# Side-chain changes in a minibinder against a HicB-like antitoxin

The target is a HicB-like antitoxin domain-containing protein from Rhodospirillales, possibly a single domain of it: MHCTYPAVIETDDEGGFSAYFPDLPGCAAAGETVEACYADAGPALALHLRGMIADGEPLPPATTLHAVTPDPDVRVAAVLLVSADVSGKRTRINVTMDSAVLAAIDAVTTNRSAFLADAAMEALKRRSSA

The starting design is a 76-residue minibinder: MEEVIEMLKLIGFSDEEIKAFEEHVEELIKENISPERLAAKAYKFLKKFKKNKDTSSDEWYAFLYYLRRYFYKLAK

The two are predicted to dock like this:
């Protein structure tokens, strides 16, 4: 699942740069340069969204970039889009299944793991489609 | 806050660094800024110490997720 949210990169008298996401309170990135801060923002967004999904929280709608209005006291260095792939890190697992079900799966795919992963994503989408 | 402090100790922050972080957070709260900005500035402060810590990226980002959620609750 590919997600995109706007971020504001700001600076202050402490030096360096921090990024915040208006739609995702608590999701944050930082760096000594704007470029380093941006490079940090992708992994930070992915981790934050994976945590929200793991906790059963719905992902909020993204504010369009044009609609982002930083507070007047923000010393803005950049306002930009950050994207993350929430399906990120793959973990190997072992499962036990009915042998007839496995045979049916093998009859329609050459990649058992990909089939099961896609099926799980489809099931999760149905539960969150409300 | 106590759970955040315990996690900082586990990832290798000293008592002096933790005390400095607590004081910095108190000053940030006085600025009365939005919760998302508060969390981002607190994170920026902690990240200055990270280069001297022996932590994996996954552990660091897991801690930051918890910290970010804590600040969200605090600002409400």
């Amino acid at each position: 699942m590919h997600c995109t949210y706007p971020a504001v990169i700001e600076t202050d008298d402490e030096g360096g740069f921090s990024a915040y996401f208006p739609d995702l309170p608590g999701c944050a990135a930082a760096g000594e340069t704007v470029e380093a801060c941006y490079a940090d923002a992708g992994p930070a967004l992915a981790l934050h969204l994976r945590g929200m999904i793991a906790d059963g929280e719905p992902l909020p709608p993204a504010t369009t970039l044009h609609a982002v209005t930083p507070d007047p006291d923000v010393r803005v260095a950049a306002v930009l889009l950050v994207s993350a792939d929430v399906s990120g890190k793959r973990t190997r697992i072992n499962v036990t299944m009915d042998s007839a079900v496995l045979a049916a799966i093998d009859a329609v795919t050459t990649n058992r793991s990909a089939f099961l992963a896609d099926a799980a994503m489809e099931a999760l989408k149905r539960r969150s489609s409300a | 806050m106590e759970e955040v402090i315990e996690m900082l100790k586990l990832i290798g922050f000293s008592d002096e660094e933790i005390k400095a972080f607590e004081e910095h957070v108190e000053e940030l709260i006085k600025e009365n800024i939005s919760p998302e900005r508060l969390a981002a500035k607190a994170y920026k402060f902690l990240k200055k110490f990270k280069k001297n810590k022996d932590t994996s990226s996954d552990e660091w980002y897991a801690f930051l997720y918890y910290l970010r959620r804590y600040f969200y609750k605090l600002a409400k």

Binder helix 3 lies across the target's strands, meeting Tyr20, Ala28 to Ala30 and an acidic patch of Glu10, Asp12 and Asp73. Binder helix 4 follows the target's helical stretch from Asp40 to Asp55 and reaches its loop at Pro25 and Gly26.

All structures and binding effects here are predictions, and nothing has been measured. Each step alters the parent sequence, meaning the best design so far, and is compared with it.

## Step 1: Ser34Asp/Glu36Pro

Ser34Asp/Glu36Pro is predicted to be neutral. In binder helix 3, Pro36 keeps the glutamate's packing against target Tyr20 and adds target Pro25. Binder loop residue 34, previously without a steady partner, now puts a negative charge near target Asp71, which may offset the added packing. The parent sequence stays.

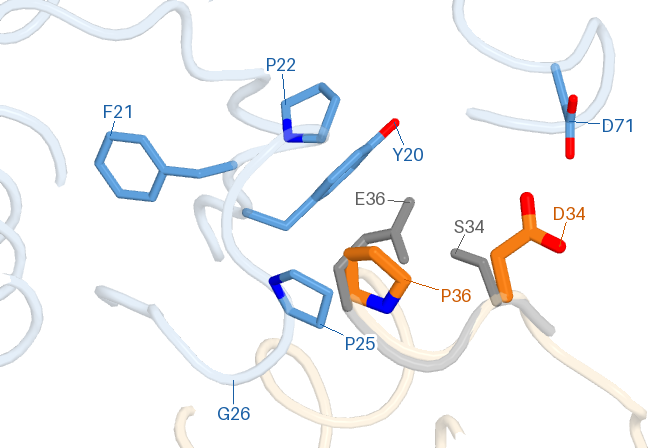
Ser34Asp/Glu36Pro, with old side chains in gray, new ones in orange, and target residues including Tyr20, Pro25 and Asp71 in blue. The close-ups each come from a single predicted structure, whose polar contacts are dashed; the discussion ignores those that don't recur across predictions.

## Step 2: Tyr61Glu

Predicted binding is about the same with Tyr61Glu, which is not kept. The helix 4 tyrosine hydrogen-bonds to target Asp40 and rests against target Pro43, Ala44 and Leu47, whereas glutamate only grazes Leu47. New contacts elsewhere, including a salt bridge from binder Lys51 to target Glu32, may compensate.

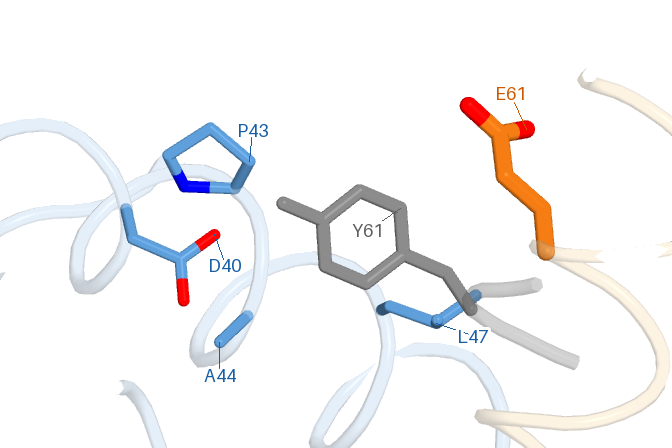
Tyr61Glu beside target Asp40, Pro43, Ala44 and Leu47.

## Step 3: Ala40Val

Ala40Val is predicted to diminish binding sharply and is discarded. The alanine's methyl group, on helix 3, sits against target Tyr20. The valine variant cannot be placed reliably on the target, so its contacts are unknown. A branched side chain is probably too bulky where the helix approaches so closely.

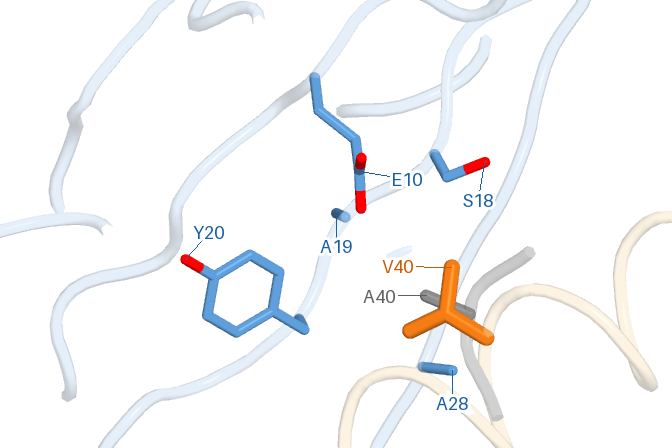
Ala40Val with target Ser18, Tyr20 and Ala28.

## Step 4: Leu28Glu/Arg69Lys

The pair Leu28Glu/Arg69Lys is predicted to be neutral and is not adopted. Binder position 28, in helix 2, has no lasting target contact in either form. On helix 4, lysine preserves the arginine's salt bridge to target Asp55 but drops that to Glu57, suggesting that the latter is dispensable here.

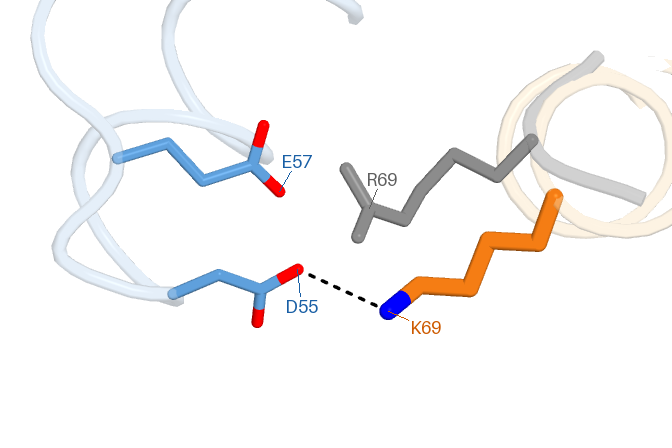
Arg69Lys near target Asp55 and Glu57.

## Step 5: Lys41Glu/Lys44Gln

Lys41Glu/Lys44Gln is predicted to be strongly deleterious, so both helix 3 lysines stay. In the parent sequence, Lys41 pairs with target Glu10 and Asp12. Binder Lys44 also pairs with Asp12, hydrogen-bonds to the target's Gly15 backbone and lies along its Phe17, Ser18 and Ala30. The variant gives no trustworthy arrangement of the complex. Losing positive charge opposite an acidic patch is a likely cause, though the changes cannot be judged separately.

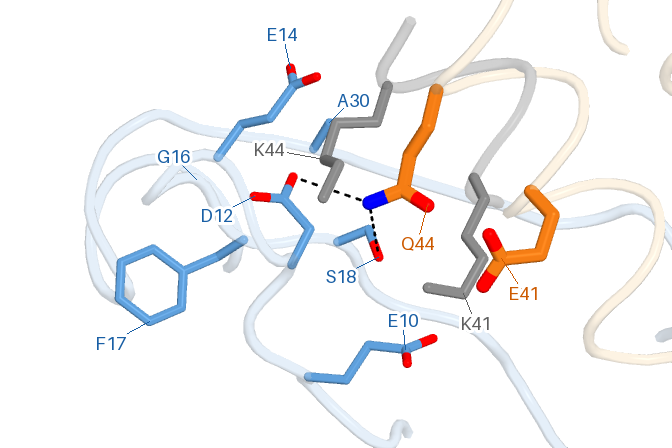
Lys41Glu/Lys44Gln with target Glu10, Asp12, Phe17, Ser18 and Ala30.

## Step 6: Ala39Ser/Leu67Phe

Ala39Ser/Leu67Phe is predicted to boost binding greatly and becomes the parent sequence. On helix 3, serine retains the alanine's contact with target Gly26 and adds a hydrogen bond to its backbone. On helix 4, Phe67 brushes the same glycine, where leucine has no steady contact.

The binder also shifts: its Glu36 gains target Phe21 and Pro22, its Arg68 gains target Leu47, and its Tyr72 leaves target Pro25. A small hydroxyl suits the accessible backbone of a glycine, but the gain could come from either change or both.

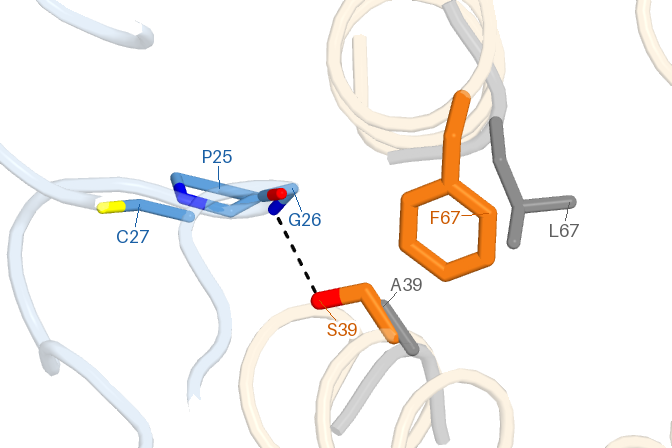
Ala39Ser/Leu67Phe around target Pro25, Gly26 and Cys27.

## Step 7: Arg37Glu/Lys48Leu

A strongly deleterious effect is predicted for Arg37Glu/Lys48Leu, and the pair is dropped. On helix 3, Arg37 forms salt bridges with target Glu10 and Asp73, while glutamate faces like charges at target Glu10 and Asp71. Binder Leu48 gives up only the lysine's faint touch on target Glu14. Repulsion at position 37 seems the likelier cause, although helix 4 also loses contacts with target Leu47 and His48.

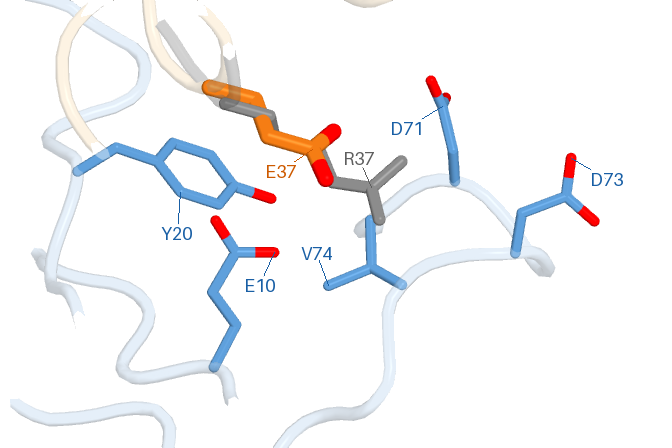
Arg37Glu among target Glu10, Tyr20, Asp71 and Asp73.

## Step 8: Ile5Leu

Ile5Leu is predicted to leave binding essentially unchanged, and the parent sequence stands. Neither side chain at this helix 1 position engages the target. Binder Arg68 picks up a salt bridge to target Asp55 without evident benefit.

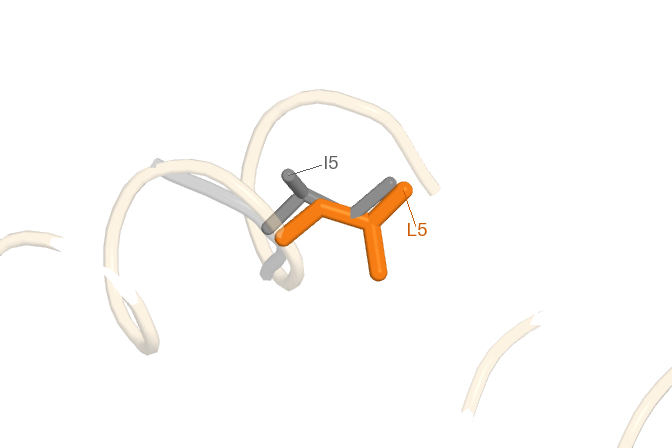
Ile5Leu, with the old binder laid onto the new pose and no target residue close enough to draw.

## Step 9: Arg69Ala/Ala75Leu

Together, Arg69Ala/Ala75Leu are predicted to diminish binding severely, and neither is kept. Both lie on helix 4. Shortening Arg69 removes its salt bridge to target Asp55, and Leu75 fails to keep the alanine's contact with target Pro25. Binder Arg68 takes up Asp55 but loses its packing on target Leu47 and its hydrogen bond to His48. The tolerated lysine of step 4 fits a need for positive charge at 69, though bulk at 75 could equally be responsible.

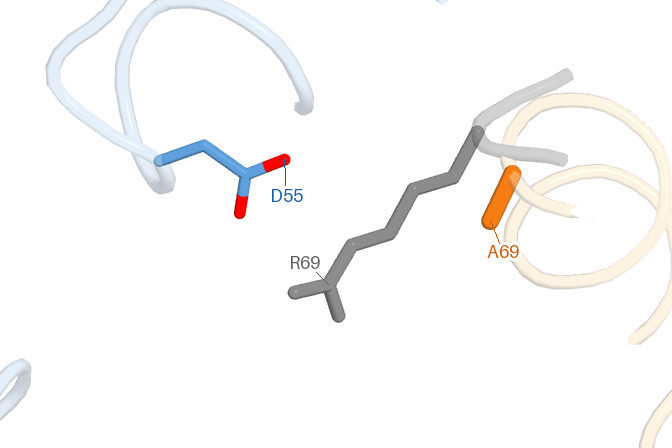
Arg69Ala opposite target Asp55.

## Step 10: Glu36Ala/Tyr61Phe

Glu36Ala/Tyr61Phe is predicted to be deleterious and is set aside. Binder Glu36 spreads over target Tyr20, Phe21, Pro22 and Pro25, but alanine reaches only Tyr20. Binder Phe61 settles against target Leu47, which the tyrosine only skims in this parent sequence. Since position 61 tolerates glutamate in step 2, reduced packing at 36 is the more plausible explanation.

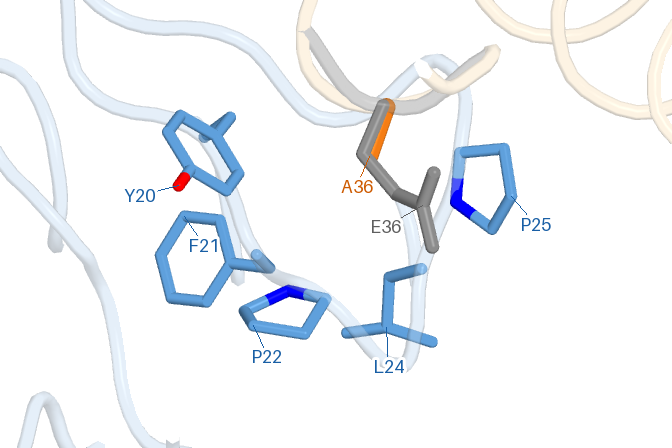
Glu36Ala with target Tyr20, Phe21, Pro22 and Pro25.

## Step 11: Asp54Asn/Lys73Glu

Asp54Asn/Lys73Glu is predicted to be beneficial, and both changes enter the parent sequence. Binder loop residue 54 has no steady target contact before or after. On helix 4, Glu73 replaces an unengaged lysine and sits near target Glu57, a normally unfavorable pairing. The contacts do not explain this gain.

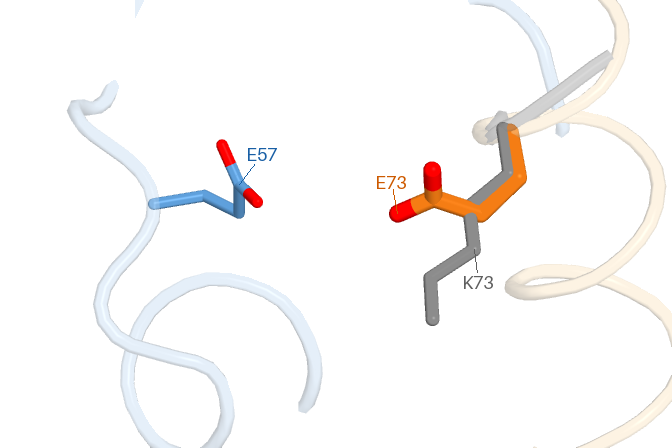
Lys73Glu near target Glu57.

## Step 12: Tyr43Phe/Ala75Phe

Tyr43Phe/Ala75Phe is predicted to diminish binding greatly and is not carried forward. On helix 3, Phe43 covers target Ala28, Ala29 and Ala30 as the tyrosine does. Binder Phe75 loses the alanine's contact with target Pro25, and binder Tyr65 comes away from target Gly51 and Asp55. As in step 9, a larger residue at 75 may disturb the seating of helix 4, though a role for the Tyr43 hydroxyl cannot be excluded.

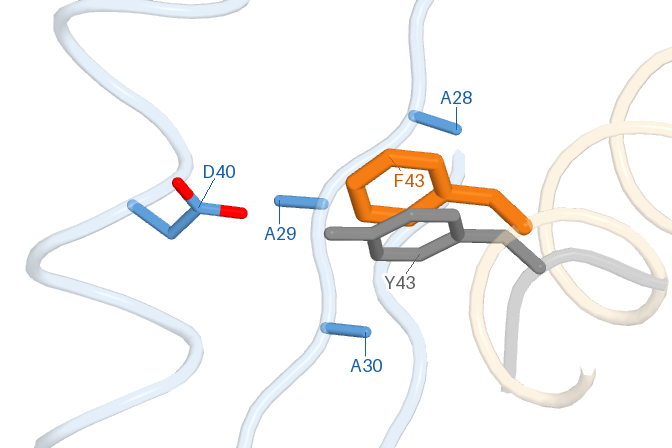
Tyr43Phe with target Ala28, Ala29, Ala30 and Asp40.

## Step 13: Tyr65Met

Tyr65Met is predicted to boost binding and joins the parent sequence. The helix 4 tyrosine touches target Gly51 and hydrogen-bonds to Asp55. Methionine gives up that bond but lies across target Leu47, Arg50 and Gly51, while binder Tyr61 gains contact with target Lys89. A flexible, nonpolar chain seems to fit this helical surface better than a rigid ring.

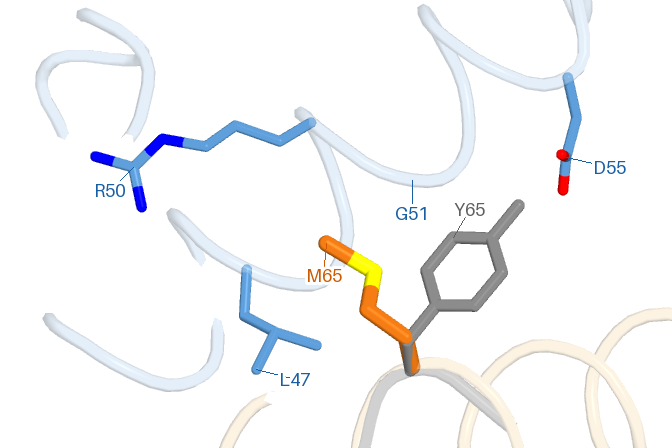
Tyr65Met beside target Leu47, Arg50, Gly51 and Asp55.

## Step 14: Glu36Pro/Tyr72Glu

The prediction for Glu36Pro/Tyr72Glu is deleterious, leaving the parent sequence in place. Binder Pro36 keeps most of the glutamate's packing, missing only target Phe21. On helix 4, Tyr72 rests on target His48, Met52 and Glu57 and hydrogen-bonds to the last. Glutamate forfeits all of this and brings a like charge toward Glu57. Because Pro36 is tolerated in step 1, suspicion falls on position 72.

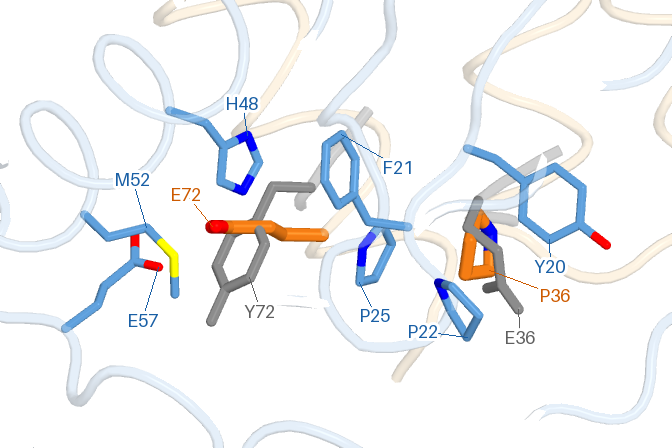
Glu36Pro/Tyr72Glu with target Tyr20, Pro22, Pro25, His48, Met52 and Glu57.

## Step 15: Arg37Phe

Arg37Phe is predicted to be highly deleterious and is discarded. Phenylalanine still contacts target Glu10, Tyr20 and Val74 but cannot form the arginine's salt bridges to Glu10 and Asp73. Further along helix 3, Ala40 and Lys47 lose packing against target Ala28 and Ala30, respectively. Read with step 7, this lone change suggests that packing cannot substitute for positive charge at 37.

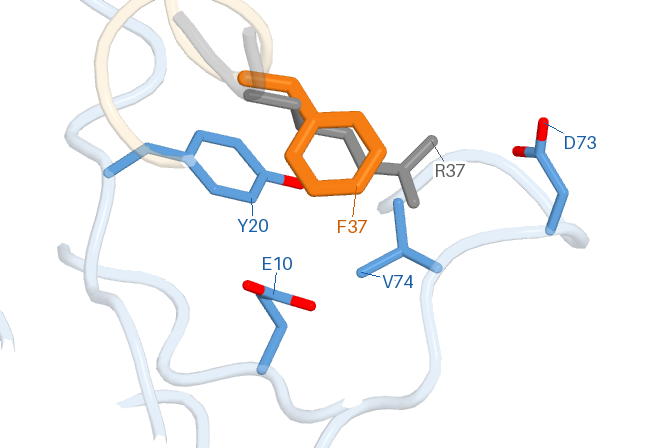
Arg37Phe among target Glu10, Tyr20, Asp73 and Val74.

## Step 16: Asn32Gly/Tyr61Glu

A neutral effect is predicted for Asn32Gly/Tyr61Glu, which is not retained. Binder loop position 32 stays out of the interface. Binder Glu61 keeps the tyrosine's contact with target Leu47 and exchanges packing on target Lys89 for a salt bridge to Arg50, apparently an even trade.

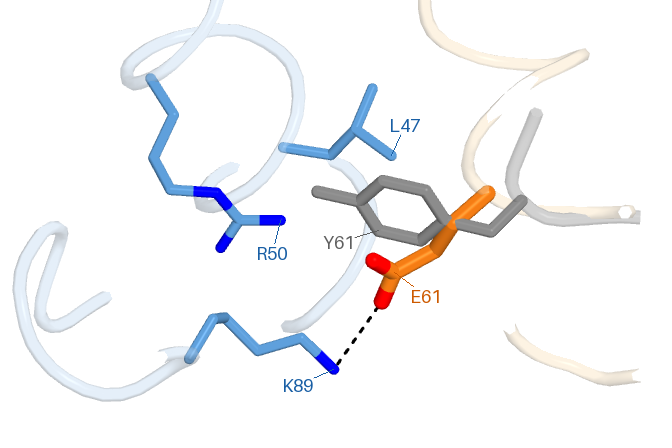
Tyr61Glu with target Leu47, Arg50 and Lys89.

## Step 17: Leu38Ile/Tyr72Glu

Leu38Ile/Tyr72Glu is predicted to diminish binding, and the parent sequence stays. Position 38 on helix 3 has no steady target partner either way. Binder Glu72 again replaces the tyrosine's packing and hydrogen bond with a like charge near target Glu57, and helix 3 loses the same packing against target Gly16, Ala28 and Ala30 as in step 14. The repeated pattern points to Tyr72Glu, although it is never tested alone.

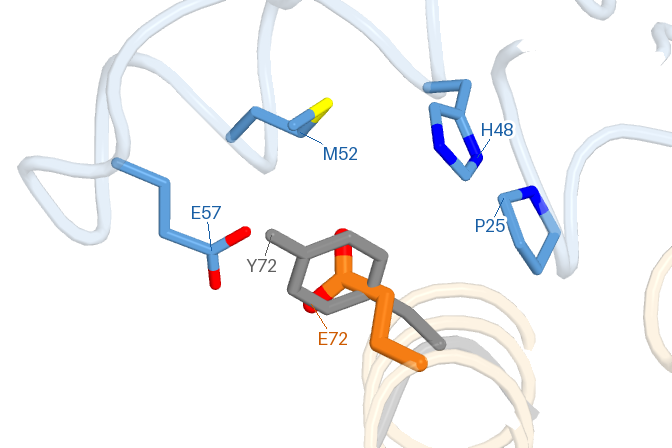
Tyr72Glu beside target Pro25, His48, Met52 and Glu57.

## The resulting design: Ala39Ser/Asp54Asn/Tyr65Met/Leu67Phe/Lys73Glu

The best design combines steps 6, 11 and 13. It has a confidently modelled interface and is predicted to bind far better than the start.

Its sequence is: MEEVIEMLKLIGFSDEEIKAFEEHVEELIKENISPERLSAKAYKFLKKFKKNKNTSSDEWYAFLMYFRRYFYELAK

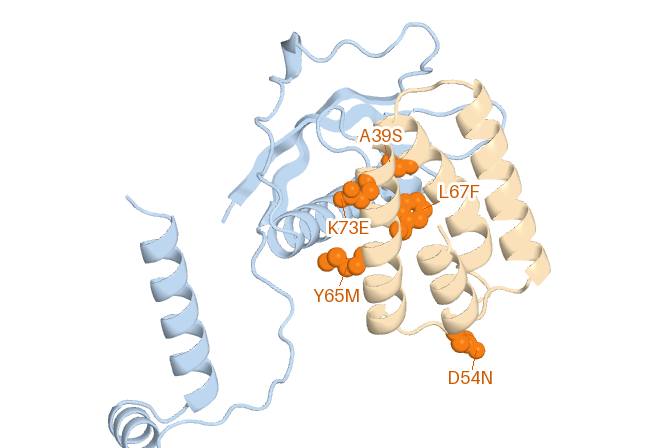
The whole final complex, with the target in pale blue, the binder in pale orange and side chains that differ from the start as orange spheres.

## What this target wants from a binder

On binder helix 3, the predictions favor positive side chains facing target Glu10, Asp12 and Asp73. The evidence is clearest for Arg37, while Lys41 and Lys44 are supported as a pair. They also favor a small Ala40 against target Tyr20, and enough side chain at 36, such as glutamate or proline, to reach the adjoining target loop. Binder Ser39 and Phe67 are favored together around target Gly26.

On helix 4, the predictions favor flexible, nonpolar Met65 over target Leu47 to Gly51, and probably aromatic Tyr72 against target His48, Met52 and Glu57. Paired changes suggest keeping a positive residue at 69 for target Asp55 and a small one at 75 for target Pro25. Binder position 61 accepts tyrosine or glutamate, and Asn54 with Glu73 is favored for no evident reason.

The predictions argue against stripping positive charge from helix 3, enlarging binder Ala40 or Ala75, and placing glutamate at 72. Added hydrophobic bulk is no general remedy, since it appears costly where it crowds a close approach or replaces a charge that the target's acidic surface complements.